The target was the thiamine biosynthesis protein ThiS from the Bacteroidota/Chlorobiota group.

Target sequence: MTILVNGNTHDIEGEQTLEELLLEFEISKEMKGIAVALNDDVIPKKMWSDTKVQSSDRIEIIRAVQGG

Starting nanobody, numbered sequentially along the chain: EVQLVESGGGLVQPGGSLRLSCAASGRTDSIKFMGWFRQAPGQEREFVALIRVDKDAGDYSDSAKGRFTISRDNAKNTVYLQMNSLKPEDTGVYFCAALSFGTEMLDYWGQGTQVTVSS

Structure prediction before any mutation:
């Protein structure tokens, strides 16, 4: 199925949780400078493992840049 | 280009309140989210709160829930962070962020405003 991640198409096979998808982008819940929105709603880190990604979902990953 | 200017930081006693402001200027039409991150000395920058610019409700980190409220003034491209029941662990530099989306995500950051919670 196809989803959007930061405006780019991304194909996934089978069911994935938001947590599993974010690991493909090397993002884990231990990281403090991350916020993730699913269909324009921010999903708390504690819900990442319980949130399933669906076809045509839009995922926005907001990551703070460490200093310069 | 988007420019962000934070204000409202300062020194406050534990249990006190502060209200931070972040005014966005420039090409603000494409901004989808605005929010706040903070950085304590020796720590990495961490998420505090985020609001979608066309909504009245924001989303918060676990440490901010119930104590902080993000809001925005639609007419002025300005977001606010009302911080209540402040604790010493809230001390740090608070950075405003704006995120615009199109073919690729672009993020903008302010210079930061210092918040110090100390008895």

Nothing was tested at the bench, so every structure and every effect on binding is a model's prediction.

The first design combined Phe33Leu in CDR1 with Leu50Lys in CDR2 and was predicted to impair binding. The nanobody's Phe33 had rested against the target's Ala37 and Asp40, and its Leu50 against the target's Val42. The variant could not be placed reliably. Losing a ring and putting a charge beside a hydrophobic side chain were both plausible causes, and the starting sequence remained the working design.

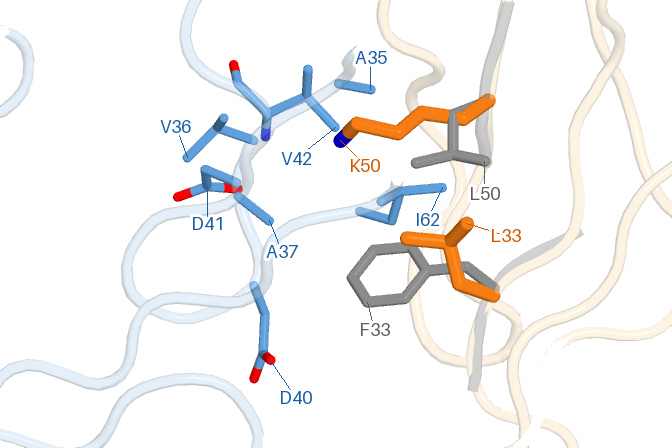
Leu50Lys and Phe33Leu overlaid on the earlier pose near the target's Ala35, Ala37, Asp40 and Val42, with old side chains gray, new ones orange and target residues blue. Only one of the repeated predictions is pictured each time, with dashes for its possible hydrogen bonds; the discussion ignores those that don't recur across predictions.

Phe33Val, together with Leu99Tyr, Phe101Leu and Thr103Asn in CDR3, was disfavored by the calculation. Leu99 had lain against the target's Ile62 and Phe101 against its Glu60, while Thr103 only grazed its Gly7. Again no dependable pose emerged, so the loss could not be traced to one change.

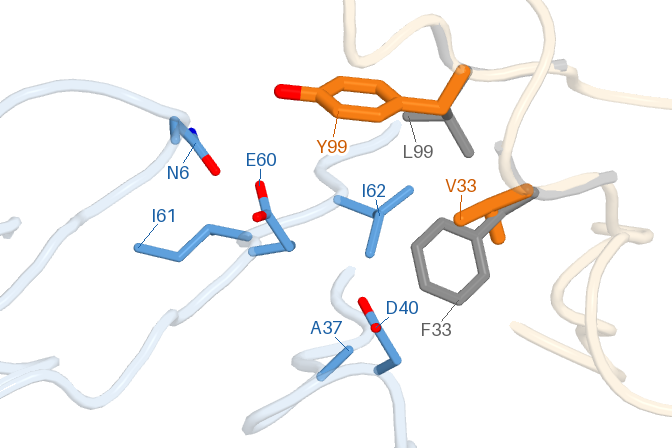
Leu99Tyr and Phe33Val overlaid on the earlier pose near the target's Ala37, Asp40, Glu60 and Ile62.

Phe33Tyr with Arg52Asn in CDR2 was predicted to improve binding and became the working design. Tyrosine kept the contact with the target's Ala37, reached Val42 and hydrogen-bonded to Glu60. Asn52 traded arginine's salt bridge with the target's Asp40 for a hydrogen bond to that residue's backbone, while the nanobody's Lys32 settled against Asp40 and Glu60. A ring with a polar tip seemed well suited to a patch where hydrophobic and acidic residues met, though the two changes shared the credit.

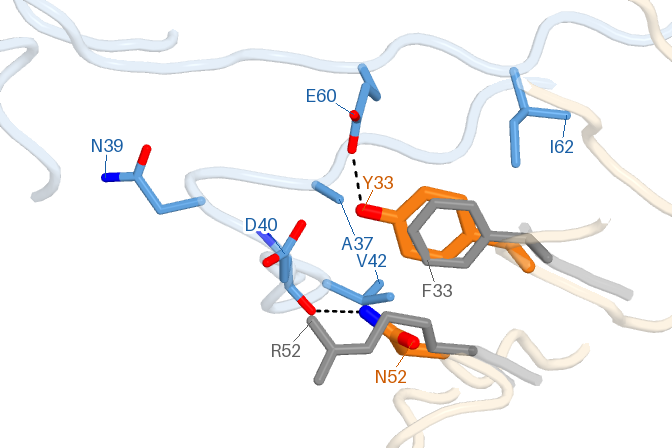
Phe33Tyr and Arg52Asn with the target's Ala37, Asp40, Val42 and Glu60.

Asp59Ser in CDR2 and Met105Gln in CDR3 were predicted to be tolerated, with no clear gain, and were not carried forward. The shorter serine still touched the target's Val42 but no longer Pro44. Glutamine turned methionine's contact with the target's Asn6 into a hydrogen bond. The effects may have been small, or may have cancelled.

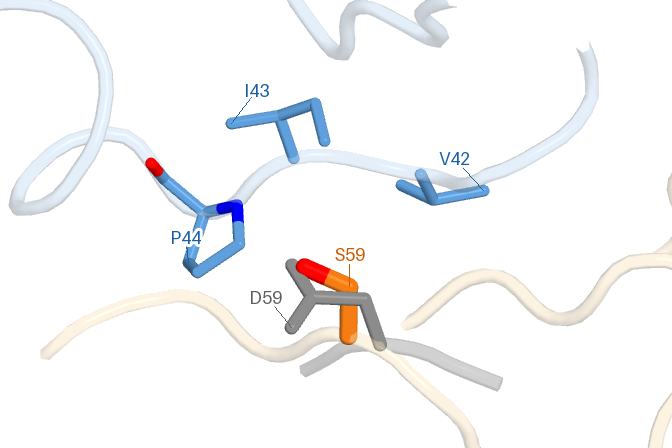
Asp59Ser beside the target's Val42, Ile43 and Pro44.

The calculation disfavored Lys32Asn in CDR1 paired with Met105His. Lys32 had formed salt bridges with the target's Asp40 and Glu60, despite lying near its Arg58, whereas the short, neutral asparagine made no lasting contact. The nanobody's Tyr33 also lost its hold on the target's Glu60. Since His105 still touched the target's Asn6, the weakened grip on the acidic residues was the likelier explanation.

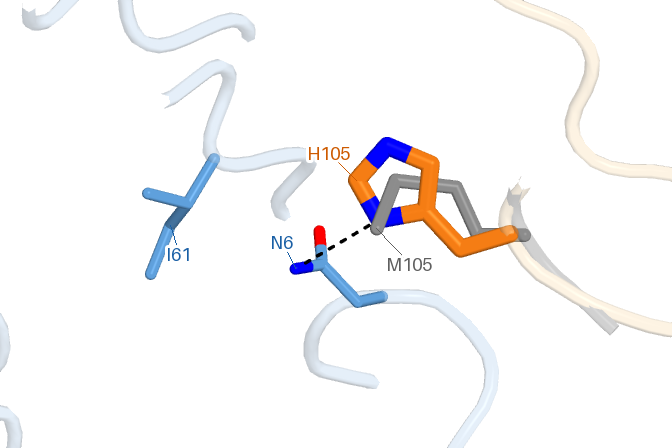
Met105His near the target's Asn6 and Ile61.

Asp59Tyr with Phe101Gly was predicted to be damaging. Tyr59 gained a hydrogen bond to the target's Asp41 and stayed against Val42, but left Pro44. Without its ring, position 101 only brushed the target's Glu60, and the framework's Arg45 lost a hydrogen bond to the target's Gln66. The new bond apparently did not repay these losses.

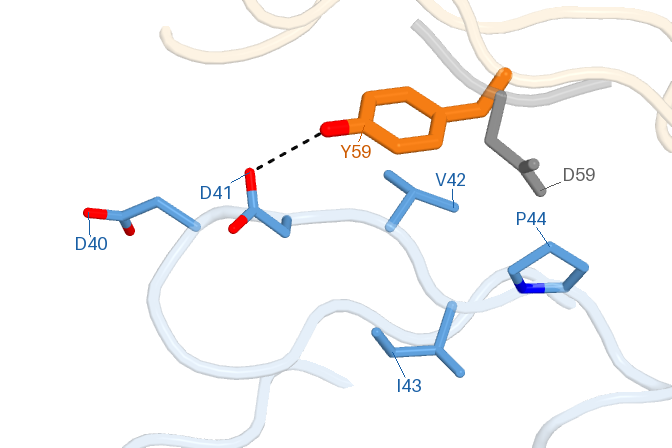
Asp59Tyr with the target's Asp41, Val42 and Pro44.

Lys32Arg, Tyr33Phe, Leu50Gly and Phe101Gly together were predicted to impair binding severely. Arginine preserved the positive charge, but phenylalanine lacked the hydroxyl that had bonded to the target's Glu60, and the glycines removed side chains that had covered its Val42 and Glu60. The model found no convincing arrangement, perhaps because so much support vanished at once.

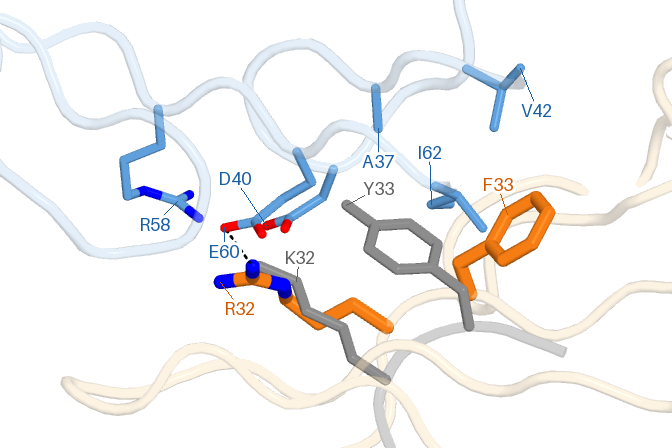
Lys32Arg and Tyr33Phe with the target's Ala37, Asp40, Arg58 and Glu60.

A design carrying Tyr33Phe, Lys55Ile in CDR2 and Asp107Arg in CDR3 was strongly disfavored. It gave up both Tyr33's hydrogen bond to the target's Glu60 and Lys55's salt bridge to the target's Asp41, while Asp107 had had no stable partner. The pose was again uncertain. Phe33 had been compatible with the starting complex, so the missing hydroxyl may not have been the whole story.

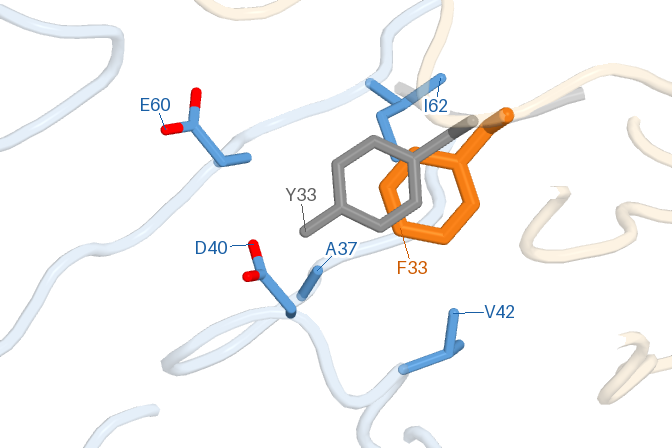
Tyr33Phe among the target's Ala37, Asp40, Val42 and Glu60.

Asp54Arg and Gly58Thr in CDR2, along with Asp107Leu, were predicted to be advantageous and entered the working design. None of the old residues had consistently touched the target. Leu107 now lay against the target's Ile62, Thr58 skimmed its Val42, and Arg54 remained unengaged. Extra hydrophobic cover and less negative charge near an acidic surface could both have helped, even though the nanobody's Lys32 lost its salt bridge to the target's Glu60.

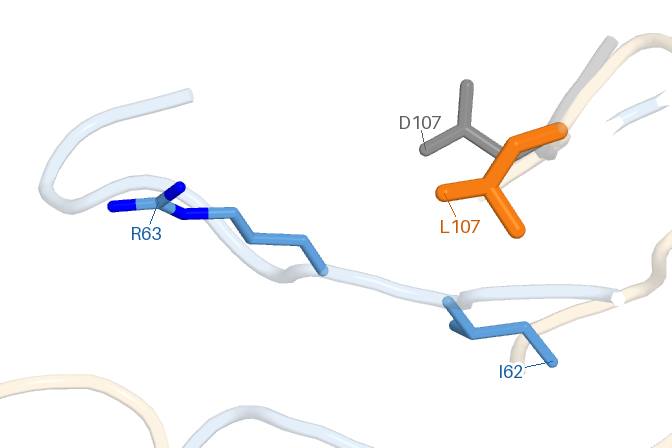
Asp107Leu next to the target's Ile62 and Arg63.

Leu50Ile, Asp59Tyr and Leu99Trp were predicted to be highly damaging in combination. Ile50 kept the contacts with the target's Val42 and Ile62, and Tyr59 those with Val42 and Pro44. Trp99 still met the target's Ile62 but no longer Glu60. Elsewhere, the framework's Phe37 and Arg45 came away from the target's Ile62 and Ala64, respectively. Added bulk may have disturbed the fit, although the contacts did not fully explain so large a drop.

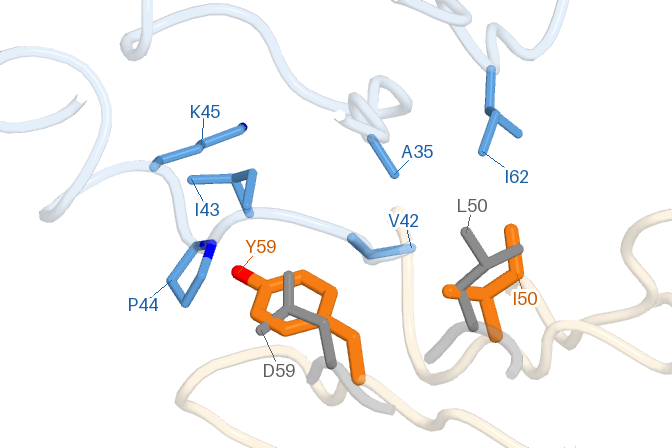
Asp59Tyr and Leu50Ile with the target's Ala35, Val42, Pro44 and Ile62.

Asp59Val plus Leu99Ile was disfavored by the calculation. Valine touched the target's Val42 and Pro44 as aspartate had, and Ile99 kept the target's Ile62 while losing Glu60. The nanobody's Phe37 and Leu50 both lost contact with that same Ile62. Side chains that branch close to the backbone may have fitted less comfortably here, loosening the hydrophobic cluster.

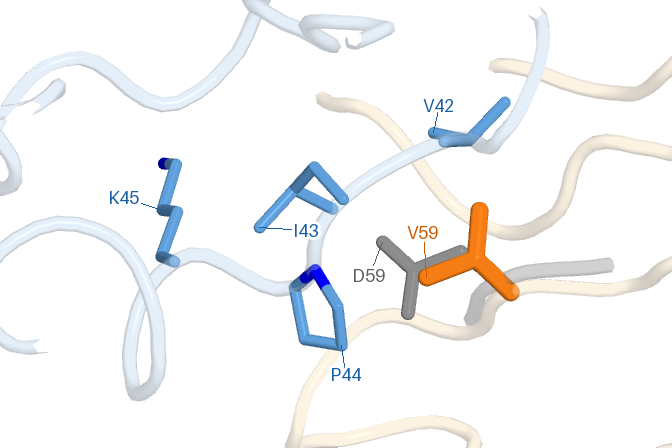
Asp59Val beside the target's Val42, Pro44 and Lys45.

Ala57Ser in CDR2 with Leu99Ala was predicted to improve binding, and both changes were kept. Ala57 had only skirted the target's Asp40, Asp41 and Val42, but serine hydrogen-bonded to the Val42 backbone. Ala99, though small, still reached the target's Ile62. The nanobody's Tyr33 joined it there, and Lys32 regained its salt bridge to the target's Glu60. Those gains had also appeared with Trp99 and Ile99, so the serine bond or relief of crowding was the more likely benefit.

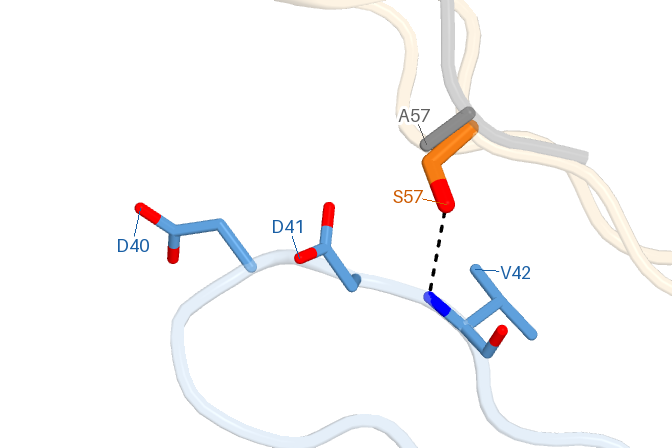
Ala57Ser with the target's Asp40, Asp41 and Val42.

The calculation favored a CDR3 remodelled by Phe101Gly, Thr103Ile, Glu104Gly and Met105Phe, which became the working design. Position 101 gave up its contacts with the target's Asn6 and Ile62 and stayed only faintly in touch with Glu60. Phe105 lay across the target's Asn6 and Glu60, where methionine had met Asn6 and Ile62. Ile103 lightly touched the target's Leu4 and Gly7, and position 104 remained free.

The backbone of the nanobody's unchanged Gly102 now hydrogen-bonded to the target's Gly7 backbone and to Glu60, while Lys32 let go of that glutamate. The new glycines may have allowed the loop to settle closer. Phe101Gly had featured in losing designs earlier, which suggested that its value depended on the accompanying changes.

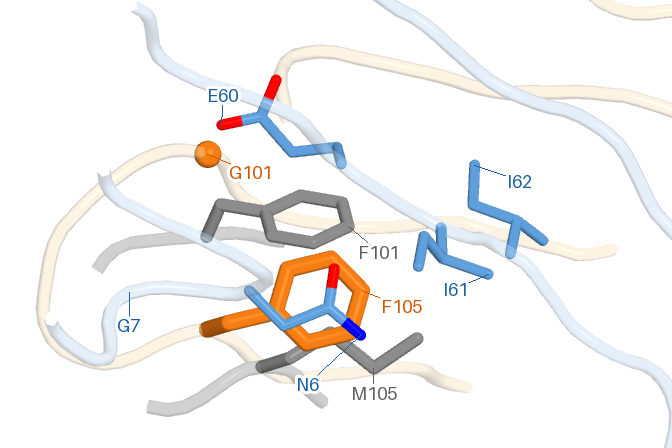
Met105Phe and Phe101Gly with the target's Asn6, Gly7, Glu60 and Ile62.

Leu50Ile, Asp59Trp and Gly102Pro were predicted to impair binding sharply. Ile50 lost leucine's contact with the target's Ala35, and Trp59 found no partners beyond the target's Val42 and Pro44. Proline, which has no backbone NH to donate, kept the bond to the target's Gly7 but lost the one to Glu60. The nanobody's Ser57 also lost its bond to the target's Val42, so weaker anchoring of both loops probably contributed.

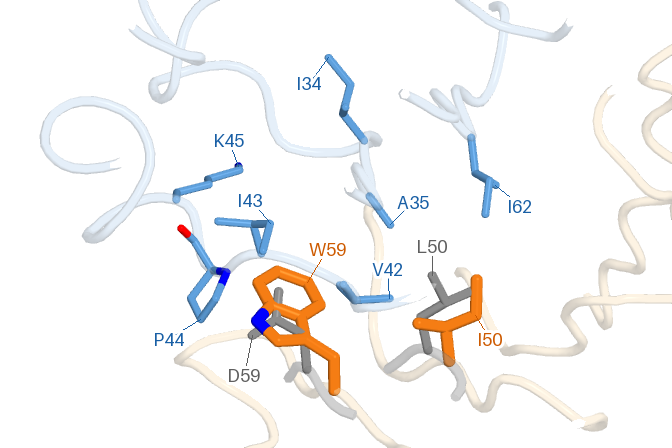
Asp59Trp and Leu50Ile near the target's Ala35, Val42, Pro44 and Ile62.

Leu50Val with Lys55Glu was predicted to be damaging. The shorter valine touched the target's Ala35 and Val42 but fell short of Ile62. Glu55 replaced a salt bridge to the target's Asp41 with a negative charge close to both Asp40 and Asp41. Thinner hydrophobic contact and charge repulsion were each reasonable explanations.

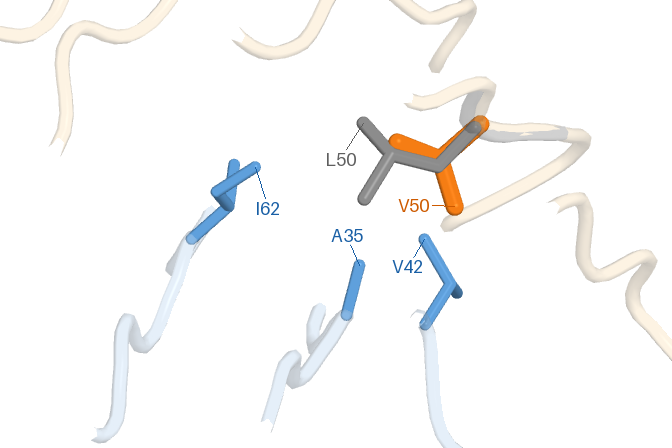
Leu50Val with the target's Ala35, Val42 and Ile62.

Val53Trp and Lys55Gly, both in CDR2, were favored by the calculation and adopted into the working design. Valine had made no regular contact, whereas tryptophan leaned on the target's Asp40 and hydrogen-bonded to it. Gly55 surrendered lysine's salt bridge to the target's Asp41, but the nanobody's Arg54 now paired with Asp40, and Tyr33 gained a bond to that residue's backbone. Lys55 thus appeared dispensable when neighboring residues engaged the acidic loop.

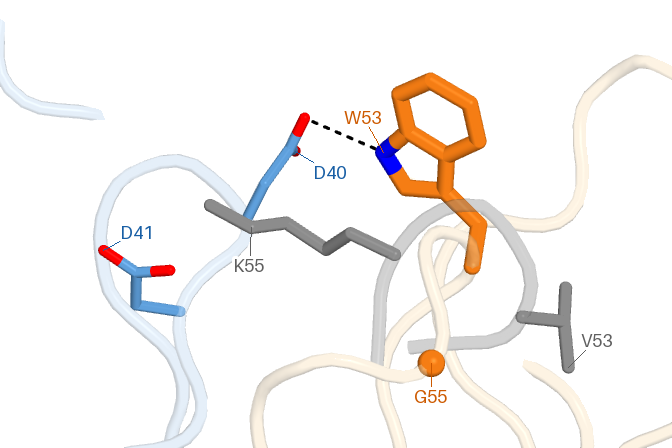
Lys55Gly and Val53Trp beside the target's Asp40 and Asp41.

Combining Tyr33Lys, Ser57Val and Gly102Pro was predicted to be severely damaging. Tyr33 had spanned the target's Ala37, Asp40, Glu60 and Ile62, and lysine's charge was presumably a poor substitute for its ring and hydroxyl. Valine could not reproduce serine's side-chain bond to the target's Val42, and proline lacked glycine's backbone NH. No trustworthy pose remained to show which mattered most.

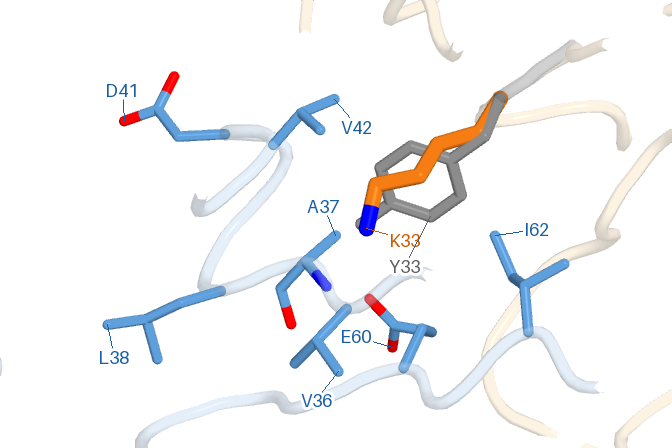
Tyr33Lys overlaid on the earlier pose near the target's Ala37, Val42, Glu60 and Ile62.

The calculation disfavored Gly101Lys with Gly102Gln. Neither new residue held on to the target, and the backbone bonds from position 102 to the target's Gly7 and Glu60 disappeared. The nanobody's Ile103 also left the target's Leu4, and Trp53 lost its hydrogen bond to the target's Asp40. The loop may have needed glycine's small size or flexibility to approach this surface.

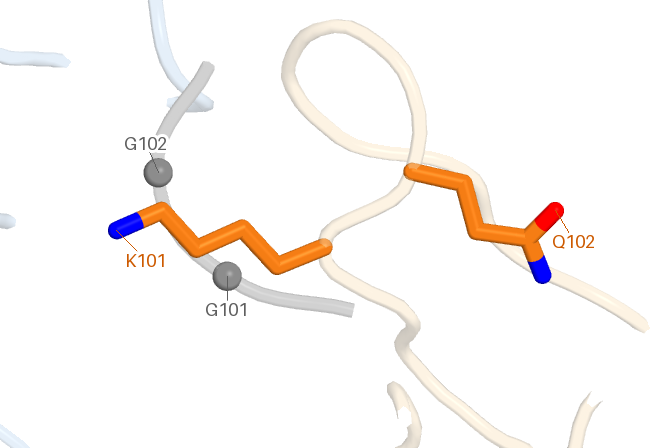
Gly102Gln and Gly101Lys, with the old binder overlaid on the new pose and no target residue close enough to be drawn.

Tyr33Leu, Asn52Leu, Ser57His and Phe105Trp were strongly disfavored as a set. The nanobody shifted on the target, leaving both new leucines against the target's Val42 and His57 against its Pro44, without the hydrogen bonds their predecessors had made. Trp105 moved onto much of the patch Tyr33 had occupied and bonded to the target's Asp40. That evidently did not compensate, and the nanobody's Lys32 also lost its salt bridge to the same aspartate.

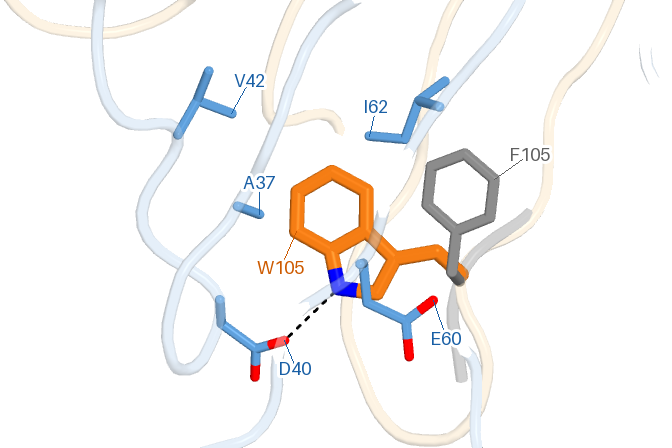
Phe105Trp with the target's Ala37, Asp40, Val42, Glu60 and Ile62, with the old binder overlaid on the new pose.

The best design overall was the one completed by Val53Trp and Lys55Gly. It also carried Phe33Tyr, Arg52Asn, Asp54Arg, Ala57Ser, Gly58Thr, Leu99Ala, Phe101Gly, Thr103Ile, Glu104Gly, Met105Phe and Asp107Leu. It was predicted to bind far better than the starting nanobody, with a confidently modelled interface.

Its sequence: EVQLVESGGGLVQPGGSLRLSCAASGRTDSIKYMGWFRQAPGQEREFVALINWRGDSTDYSDSAKGRFTISRDNAKNTVYLQMNSLKPEDTGVYFCAAASGGIGFLLYWGQGTQVTVSS

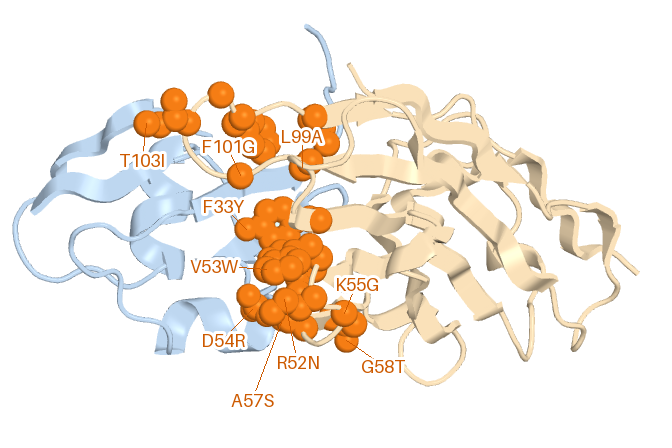
The whole final complex, with the target pale blue, the nanobody pale orange and side chains that differ from the start shown as orange spheres.

Taken together, the predictions favored a binder that covered the target's hydrophobic Ala35, Ala37, Val42 and Ile62 while supplying partners for its acidic Asp40, Asp41 and Glu60. Tyrosine at nanobody position 33 served both purposes. Leu50, a small Ala99 and Leu107 surrounded the target's Ile62, backed by the framework's Phe37, with Phe47 against the target's Ala35. The acidic loop was best met by positive charges at nanobody positions 32 and 54 and hydrogen-bonding side chains at 52 and 53, with serine at 57 bonding to the nearby target backbone. In CDR3, the favored arrangement had glycines at 101 and 102, isoleucine at 103 and phenylalanine at 105.

The calculations argued against replacing Tyr33 or Leu50, putting large or hydrophobic residues at 59, using larger residues at 99, giving up Gly102, or placing an acid at 55. Because every design combined several changes, these preferences described combinations more securely than any single position.